# Side-chain replacements in a minibinder for a DUF1850 protein

The target, a bacterial DUF1850 domain-containing protein, offered the binder an N-terminal strand, a short helix rich in aromatic residues and a glycine-rich loop. The starting 75-residue minibinder covered this surface, pairing its own strands with the target's backbone.

Target sequence: MKEFRFRPPARFWRPELFILWAILFLSTSGLSAASSDFGPRLVVSNFSTAEVITSLKVKIGDRFTIRYIHSVDKTPIFEEFRLDRDQGLVLEKTWFTMFGAGLGHWSGHGDLTQDADWITINNIEKPLGSFILRIGALNVGHTIIYHDQKINLSRLAPGVRALVEFKLW

Starting binder sequence: ELTTFVIADFDDDGVRVRIIFDDDNGNKLDIVLYFGDLFFEDDAELSFNVNFGDFDLRVTIYSEDEDIYVRIEEV

Predicted complex (target, then binder):
Amino acid sequence: MKEFRFRPPARFWRPELFILWAILFLSTSGLSAASSDFGPRLVVSNFSTAEVITSLKVKIGDRFTIRYIHSVDKTPIFEEFRLDRDQGLVLEKTWFTMFGAGLGHWSGHGDLTQDADWITINNIEKPLGSFILRIGALNVGHTIIYHDQKINLSRLAPGVRALVEFKLW
Amino acid sequence: ELTTFVIADFDDDGVRVRIIFDDDNGNKLDIVLYFGDLFFEDDAELSFNVNFGDFDLRVTIYSEDEDIYVRIEEV
Repeated sequence: MKEFRFRPPARFWRPELFILWAILFLSTSGLSAASSDFGPRLVVSNFSTAEVITSLKVKIGDRFTIRYIHSVDKTPIFEEFRLDRDQGLVLEKTWFTMFGAGLGHWSGHGDLTQDADWITINNIEKPLGSFILRIGALNVGHTIIYHDQKINLSRLAPGVRALVEFKLW
Repeated sequence: ELTTFVIADFDDDGVRVRIIFDDDNGNKLDIVLYFGDLFFEDDAELSFNVNFGDFDLRVTIYSEDEDIYVRIEEV
């Protein structure tokens, strides 16, 4: 066993400085879908106004990916979510390039593998229910990938704080 | 034999943690993770298993008493 200790500078614990670009995960539960849309949907809406930004027809148990560019390293990050009947959105997997960086914004456990030019953390199994995403500018390029569909959220609603949720009805 | 390097670089918004495993056989695994300040506020802990050569390792990243720790164990 080896353990490495790092003492951060005092300014690291000043939370108002990271508000400008912070990525937030907040869990919500209990929303009932009473819309006219039939079947399960992945819905992205403005968190403050509830205006729908985009909505896709999905299947329970399917997975989708959010791809974006890390603002500091300028390299892509992929995060894969499962659409679970009971737990809502479940974070399952993230991958990033060997010469880039991943994000450690999730707590829990996983399994890291390396394949070709990619580092992957699998089996995360972190239930989120729903989450809030601050949609980045075009150069961040938050994009939902579901089967052959790609939805560029940064083109639709850049800078918007959005609620991402799996609605069964 | 397993050689391990861990580097942490702090900026205004977070910390970049770099972990390098080297087996002295030409194999190397170089992992970079970025953690925002909010990750550590609630005593959050991230761990993952990694297979590197003949080594099965568990990496754990957490905070305690305002220090950040990276623990590496053979499993």

None of these binders was made or tested; all structures and binding effects were computed. Each variant was built on and compared with the baseline, the best design up to that point.

## 1. V6Y+E73Q

As a variant of the baseline, V6Y+E73Q was predicted to be a much weaker binder. Binder Val6, in the first strand, had rested against target Phe4 and Phe6, and Glu73 against target Met1. Tyrosine may have crowded the aromatic rings, but no reliable pose emerged to show this.

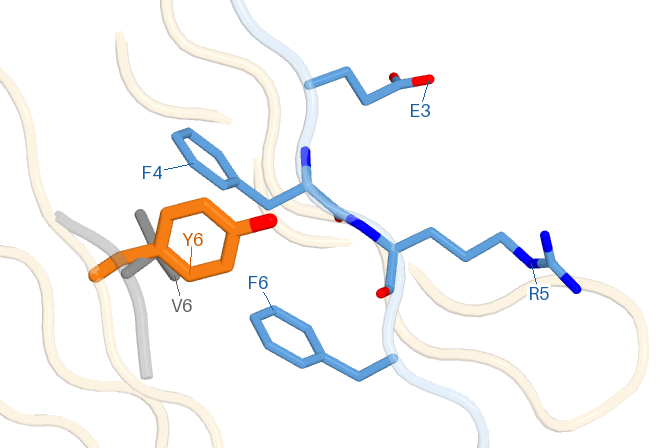
V6Y overlaid on the earlier pose near target Phe4 and Phe6, with the old side chain gray, the new one orange and target residues blue. Only one of the repeated predictions is pictured each time, with dashes for its possible hydrogen bonds; the text follows the consensus of the predictions, so the two can differ.

## 2. V32I+F39Y+I68L

V32I+F39Y+I68L was predicted to weaken affinity greatly. Binder Val32 had touched target Ala101, Phe39 had lain on target His105 through Ser107, and Ile68 on target Phe12. Although all were conservative replacements, the complex could not be modelled confidently.

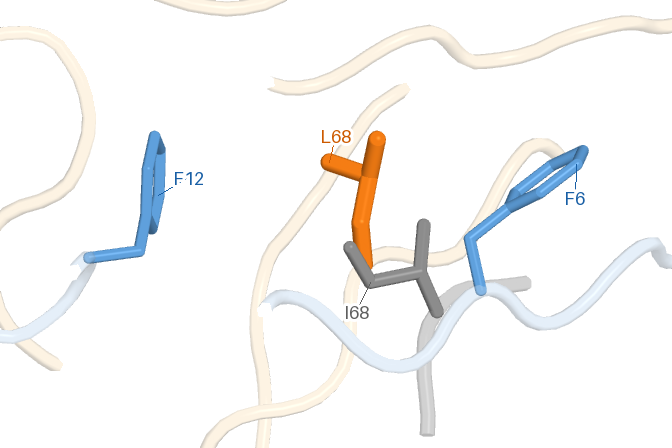
I68L beside target Phe6 and Phe12.

## 3. D37K

For D37K, computed binding was far weaker than the baseline's. The binder's loop residue Asp37 had contacted target Phe12. Reversing its charge near the helix's arginines might have been unfavorable in this arrangement, though the variant's uncertain placement left the cause open.

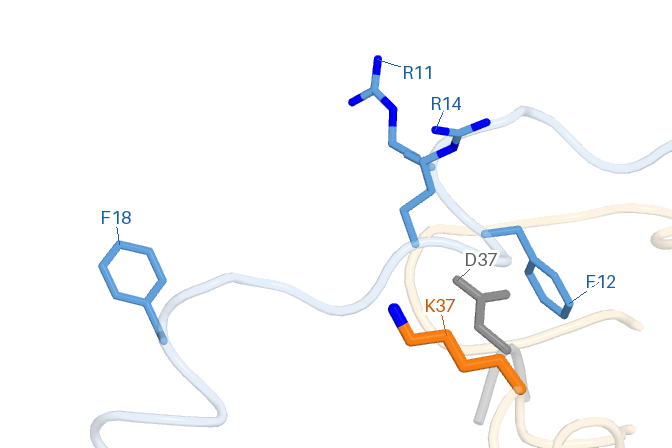
D37K near target Arg11, Phe12 and Arg14.

## 4. D12W+Y69L+E73Y

D12W+Y69L+E73Y made a much weaker predicted binder and gave no dependable pose. Tryptophan could not preserve the salt bridge from binder Asp12 to target Arg11. The other replacements altered side chains that had lain along target Met1, Glu3 and Arg5, so no single culprit could be named.

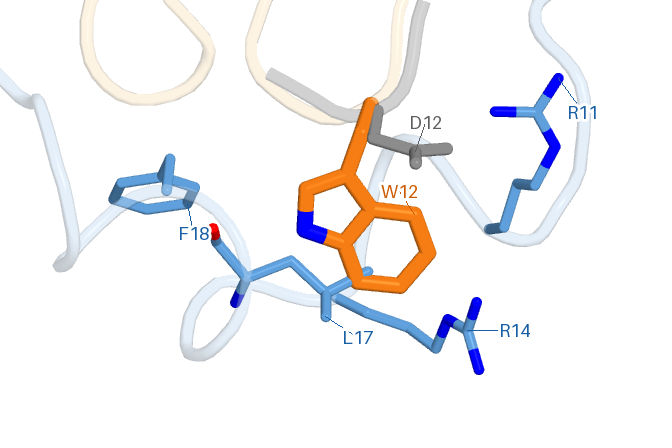
D12W overlaid on the earlier pose near target Arg11 and Arg14.

## 5. F39T+N49Y

F39T+N49Y sharply lowered predicted affinity. Threonine removed the binder ring that had met target Trp106, while tyrosine replaced Asn49, a hydrogen-bond partner of target Asp111. Either loss could have mattered, and no trustworthy structure resulted.

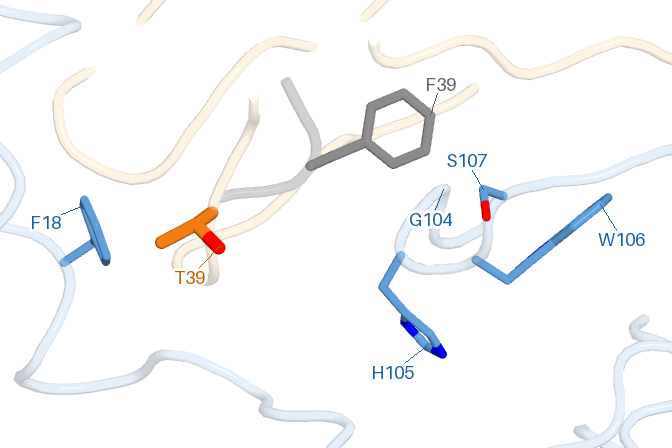
F39T overlaid on the earlier pose near target His105, Trp106 and Ser107.

## 6. T4V

With T4V, modelled binding was stronger than the baseline's, and the replacement was carried forward. Binder position 4 lay against target Phe4 before and after. Valine has threonine's branched shape with a methyl in place of the hydroxyl, which plausibly suited this nonpolar neighbor.

The binder also shifted. Its Asp12 reached target Arg134, and Asp13 met target Tyr68 and His142, while Ile31 left target Leu112. The benefit therefore may not have been purely local.

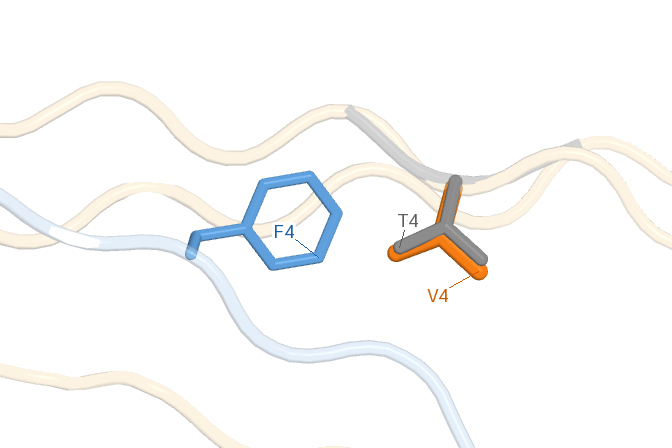
T4V beside target Phe4, with the old binder overlaid on the new pose.

## 7. D13E+F39Y+I68L

As a variant of the new baseline, D13E+F39Y+I68L was predicted to bind far more weakly. Binder Asp13 had hydrogen-bonded to target His142, Phe39 had moved against target His109, Ile121 and Ile124, and Ile68 had fitted against target Pro8, Phe12 and Trp13. Without a reliable model, the three effects could not be separated.

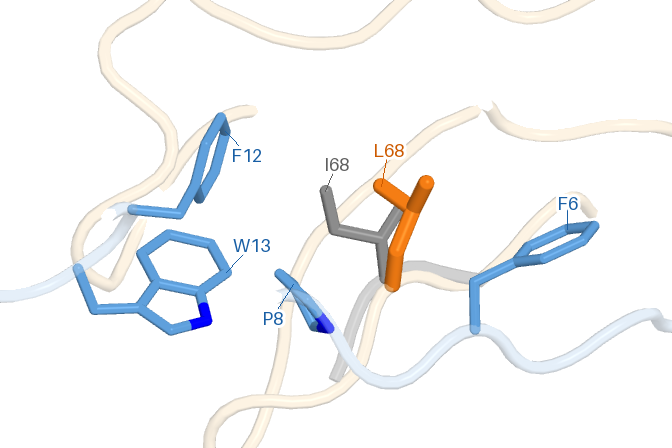
I68L overlaid on the earlier pose near target Pro8, Phe12 and Trp13.

## 8. D37K+I72V

D37K+I72V improved predicted affinity, and both replacements were kept. Binder Lys37 still contacted target Phe12, and Val72 retained the backbone hydrogen bond to target Lys2. Elsewhere, binder Asp11 gained a hydrogen bond to target Ser71, and Lys28 paired with the backbone of target Leu103.

D37K had fared badly alone, so its effect apparently depended on context: the shifted pose, I72V or both.

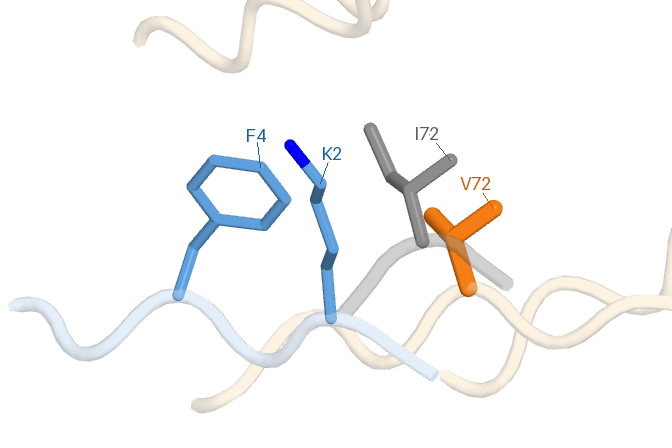
I72V beside target Lys2 and Phe4.

## 9. L29I+F52Y

For L29I+F52Y, computed binding fell far below the baseline's. Binder Leu29 had packed against target Gly104 and Trp106, while Phe52 only grazed Gly104. Altered branching or an added hydroxyl might have disturbed the fit to this loop, but the variant could not be placed with confidence.

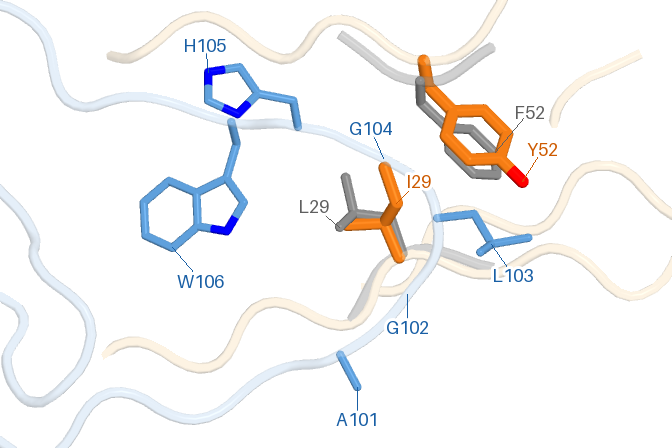
L29I and F52Y overlaid on the earlier pose near target Gly104 and Trp106.

## 10. D13E+L38I+E66D

D13E+L38I+E66D was a much weaker binder in the prediction. At binder position 38, isoleucine kept target Leu128 and Phe131 but lost Phe81, suggesting that leucine filled this hydrophobic patch better. Binder Glu13 traded target Tyr68 and His142 for Leu133 and Arg134. The shorter Asp66 stayed on target Trp13 but lost the salt bridge to Arg14.

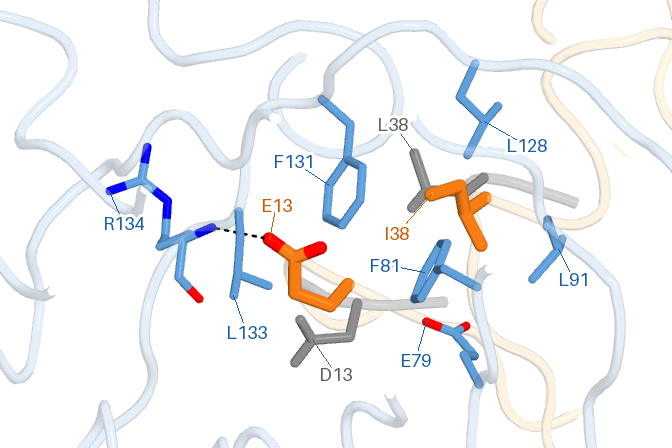
L38I and D13E with target Phe81, Leu128, Phe131 and Arg134.

## 11. D12S+G14S+G36K

D12S+G14S+G36K was predicted to reduce affinity severely, leaving no credible pose. Serine removed the charge that paired binder Asp12 with target Arg11. Binder Gly14 had just brushed target Phe12, and Gly36 target Tyr68 and Glu79; added side chains may have lacked room there.

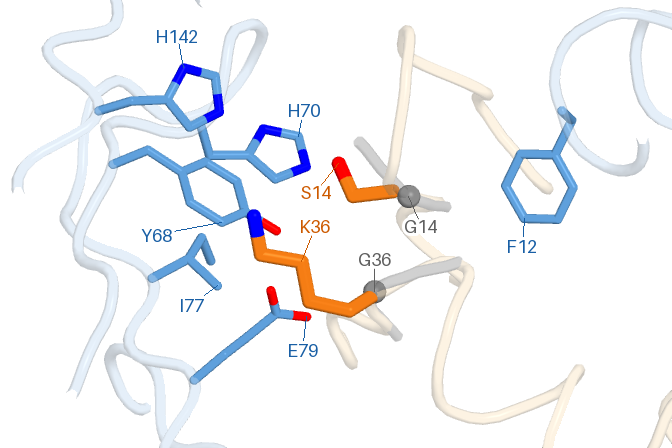
G36K and G14S overlaid on the earlier pose near target Phe12, Tyr68 and Glu79.

## 12. V32I+L38I+I68V

With V32I+L38I+I68V, modelled binding was far weaker than the baseline's. Binder Ile32 only skimmed target Phe99, where valine had packed. Ile38 exchanged target Phe81, Leu128 and Phe131 for Leu91, and the smaller Val68 kept target Trp13 but lost Pro8 and Phe12. Poorer hydrophobic packing across these sites was a likely cause.

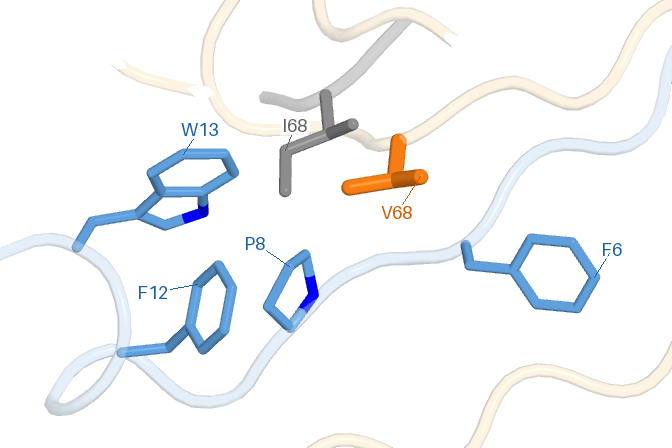
I68V with target Pro8, Phe12 and Trp13.

## 13. D11V+E66D

As a variant of the baseline, D11V+E66D was predicted to be much weaker. Valine could not make binder Asp11's hydrogen bond to target Ser71, and shortening Glu66 put its salt bridge to target Arg14 at risk. The model was too uncertain to confirm either explanation.

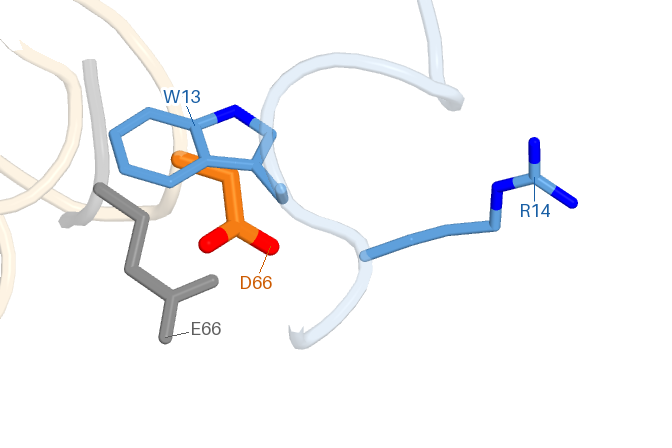
E66D near target Trp13 and Arg14.

## 14. F39Y+L46V+N49D

F39Y+L46V+N49D raised predicted affinity and became the baseline. In the binder's loop, Phe39 had contacted target Ile124. Tyr39 also reached target Ile121 and His109 and hydrogen-bonded to the His109 backbone, a setting suited to a ring with a polar tip.

In the binder's fourth strand, position 46 moved from target Leu112 and Ile121 to Trp106, and position 49 switched its backbone pairing from target Ser107 to Gly104. F39Y had appeared in two losing variants, so the credit belonged to the combination.

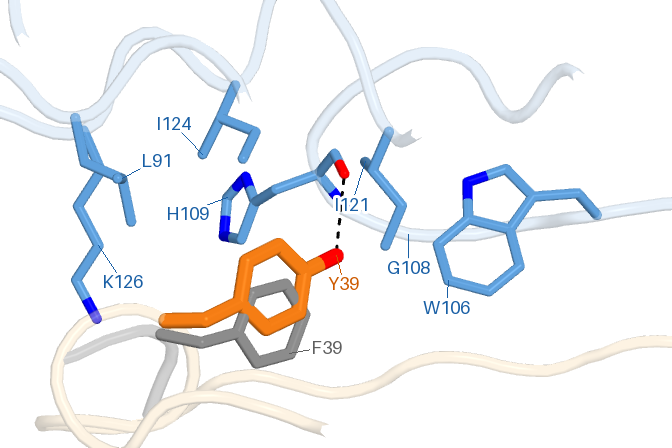
F39Y with target His109, Ile121, Ile124 and Lys126.

## 15. Y69F

For Y69F, computed binding was far weaker than the baseline's, and no confident structure was obtained. Binder Tyr69, in the last strand, had lain against target Glu3 and Arg5. Its hydroxyl may have suited these charged neighbors, but it had made no modelled hydrogen bond to the target, and the contacts did not explain so large a loss.

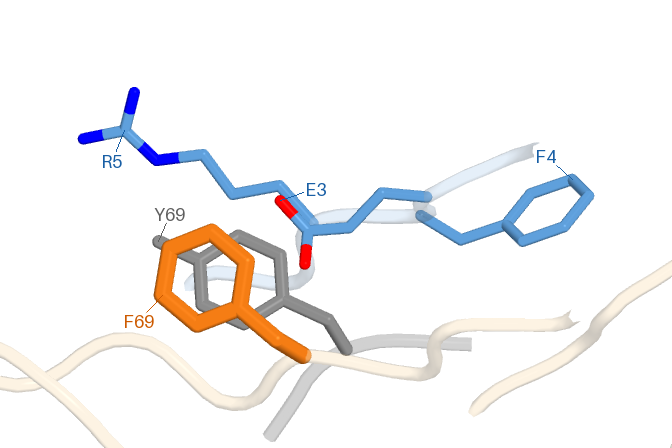
Y69F overlaid on the earlier pose near target Glu3 and Arg5.

## 16. D11V+E41D+E66D

D11V+E41D+E66D was a stronger predicted binder, and all three replacements were retained. Binder position 11, which by then hydrogen-bonded to target His70, instead packed against His70 and Val72. Binder Asp41 formed a salt bridge with target Lys126, replacing a backbone hydrogen bond. Asp66 kept target Trp13 but lost Arg14, and binder Asp12 gave up its salt bridges for hydrogen bonds to target Ser71.

D11V+E66D had lost heavily before. The new salt bridge may have compensated, but the baseline had changed too.

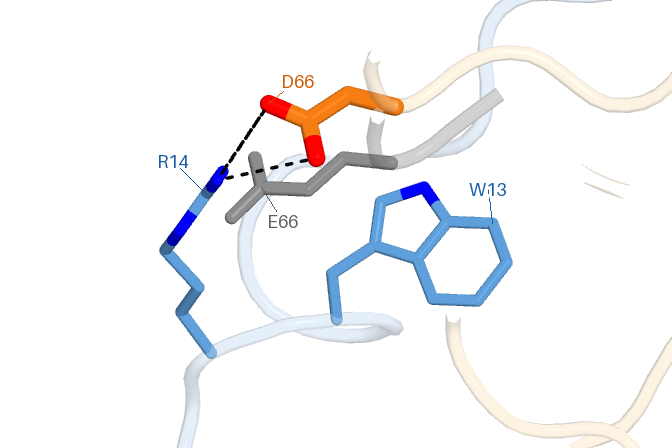
E66D beside target Trp13 and Arg14.

## 17. F48A

F48A greatly weakened predicted affinity. Binder Phe48, in the fourth strand, had covered target Leu103 and Trp106, whereas alanine reached only Trp106. Binder Phe35 also lost its hold on Trp106. This lone replacement suggested that the ring both buried nonpolar target surface and supported neighboring contacts.

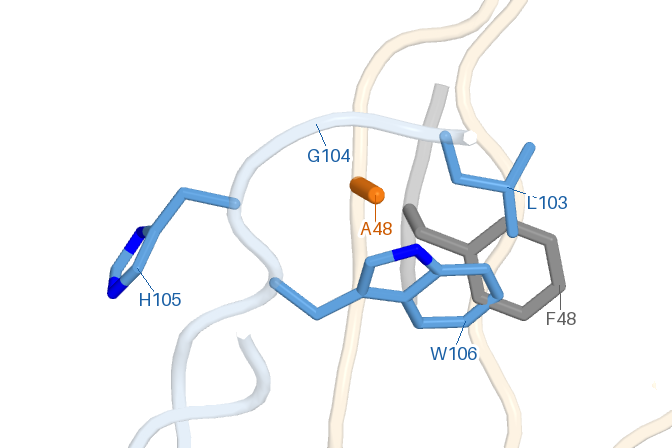
F48A with target Leu103 and Trp106.

## 18. D13E+D30R

With D13E+D30R, modelled binding was weaker than the baseline's. The longer binder Glu13 lay against target Tyr68 and His142 instead of forming aspartate's salt bridge to Arg134, and binder Asp12 lost its hydrogen bonds to target Ser71. Position 30 hardly touched the target as either residue, so disruption of the acidic loop seemed the likelier cause.

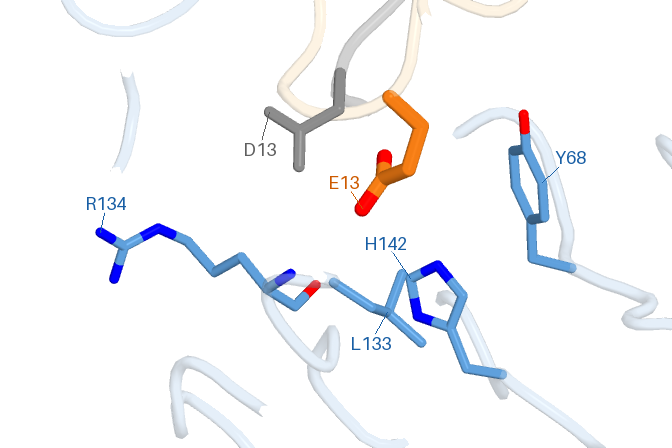
D13E with target Tyr68, Arg134 and His142.

## What the predictions favored

The best design was variant 16, carrying T4V+D11V+D37K+F39Y+E41D+L46V+N49D+E66D+I72V. It was predicted to bind far better than the starting design, with a confidently modelled interface.

Final binder sequence: ELTVFVIADFVDDGVRVRIIFDDDNGNKLDIVLYFGKLYFDDDAEVSFDVNFGDFDLRVTIYSEDDDIYVRVEEV

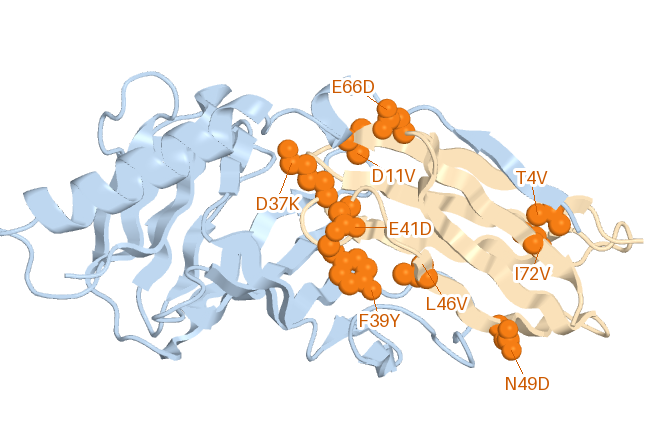
The final complex, with the target pale blue, the binder pale orange and side chains that differ from the start as orange spheres.

Along the target's N-terminal strand, the predictions favored backbone pairing through binder positions 68, 70 and 72, compact valines at 4 and 6 against target Phe4 and Phe6, and tyrosine at 69 beside target Glu3 and Arg5.

The hydrophobic patches were best served by binder Ile68 against target Pro8, Phe12 and Trp13, Leu38 against target Phe81, Leu128 and Phe131, Phe48 against target Leu103 and Trp106, and Tyr39 against target His109, Ile121 and Ile124. Short acidic side chains fitted the polar sites, with binder Asp12, Asp13 and Asp41 meeting target Ser71, Arg134 and Lys126, respectively.

The clearest replacements to avoid were F48A and Y69F, each costly alone. Reshaping binder Leu38 or Ile68, lengthening Asp13 and filling in Gly14 or Gly36 also appeared unfavorable, although these were only tried alongside other replacements.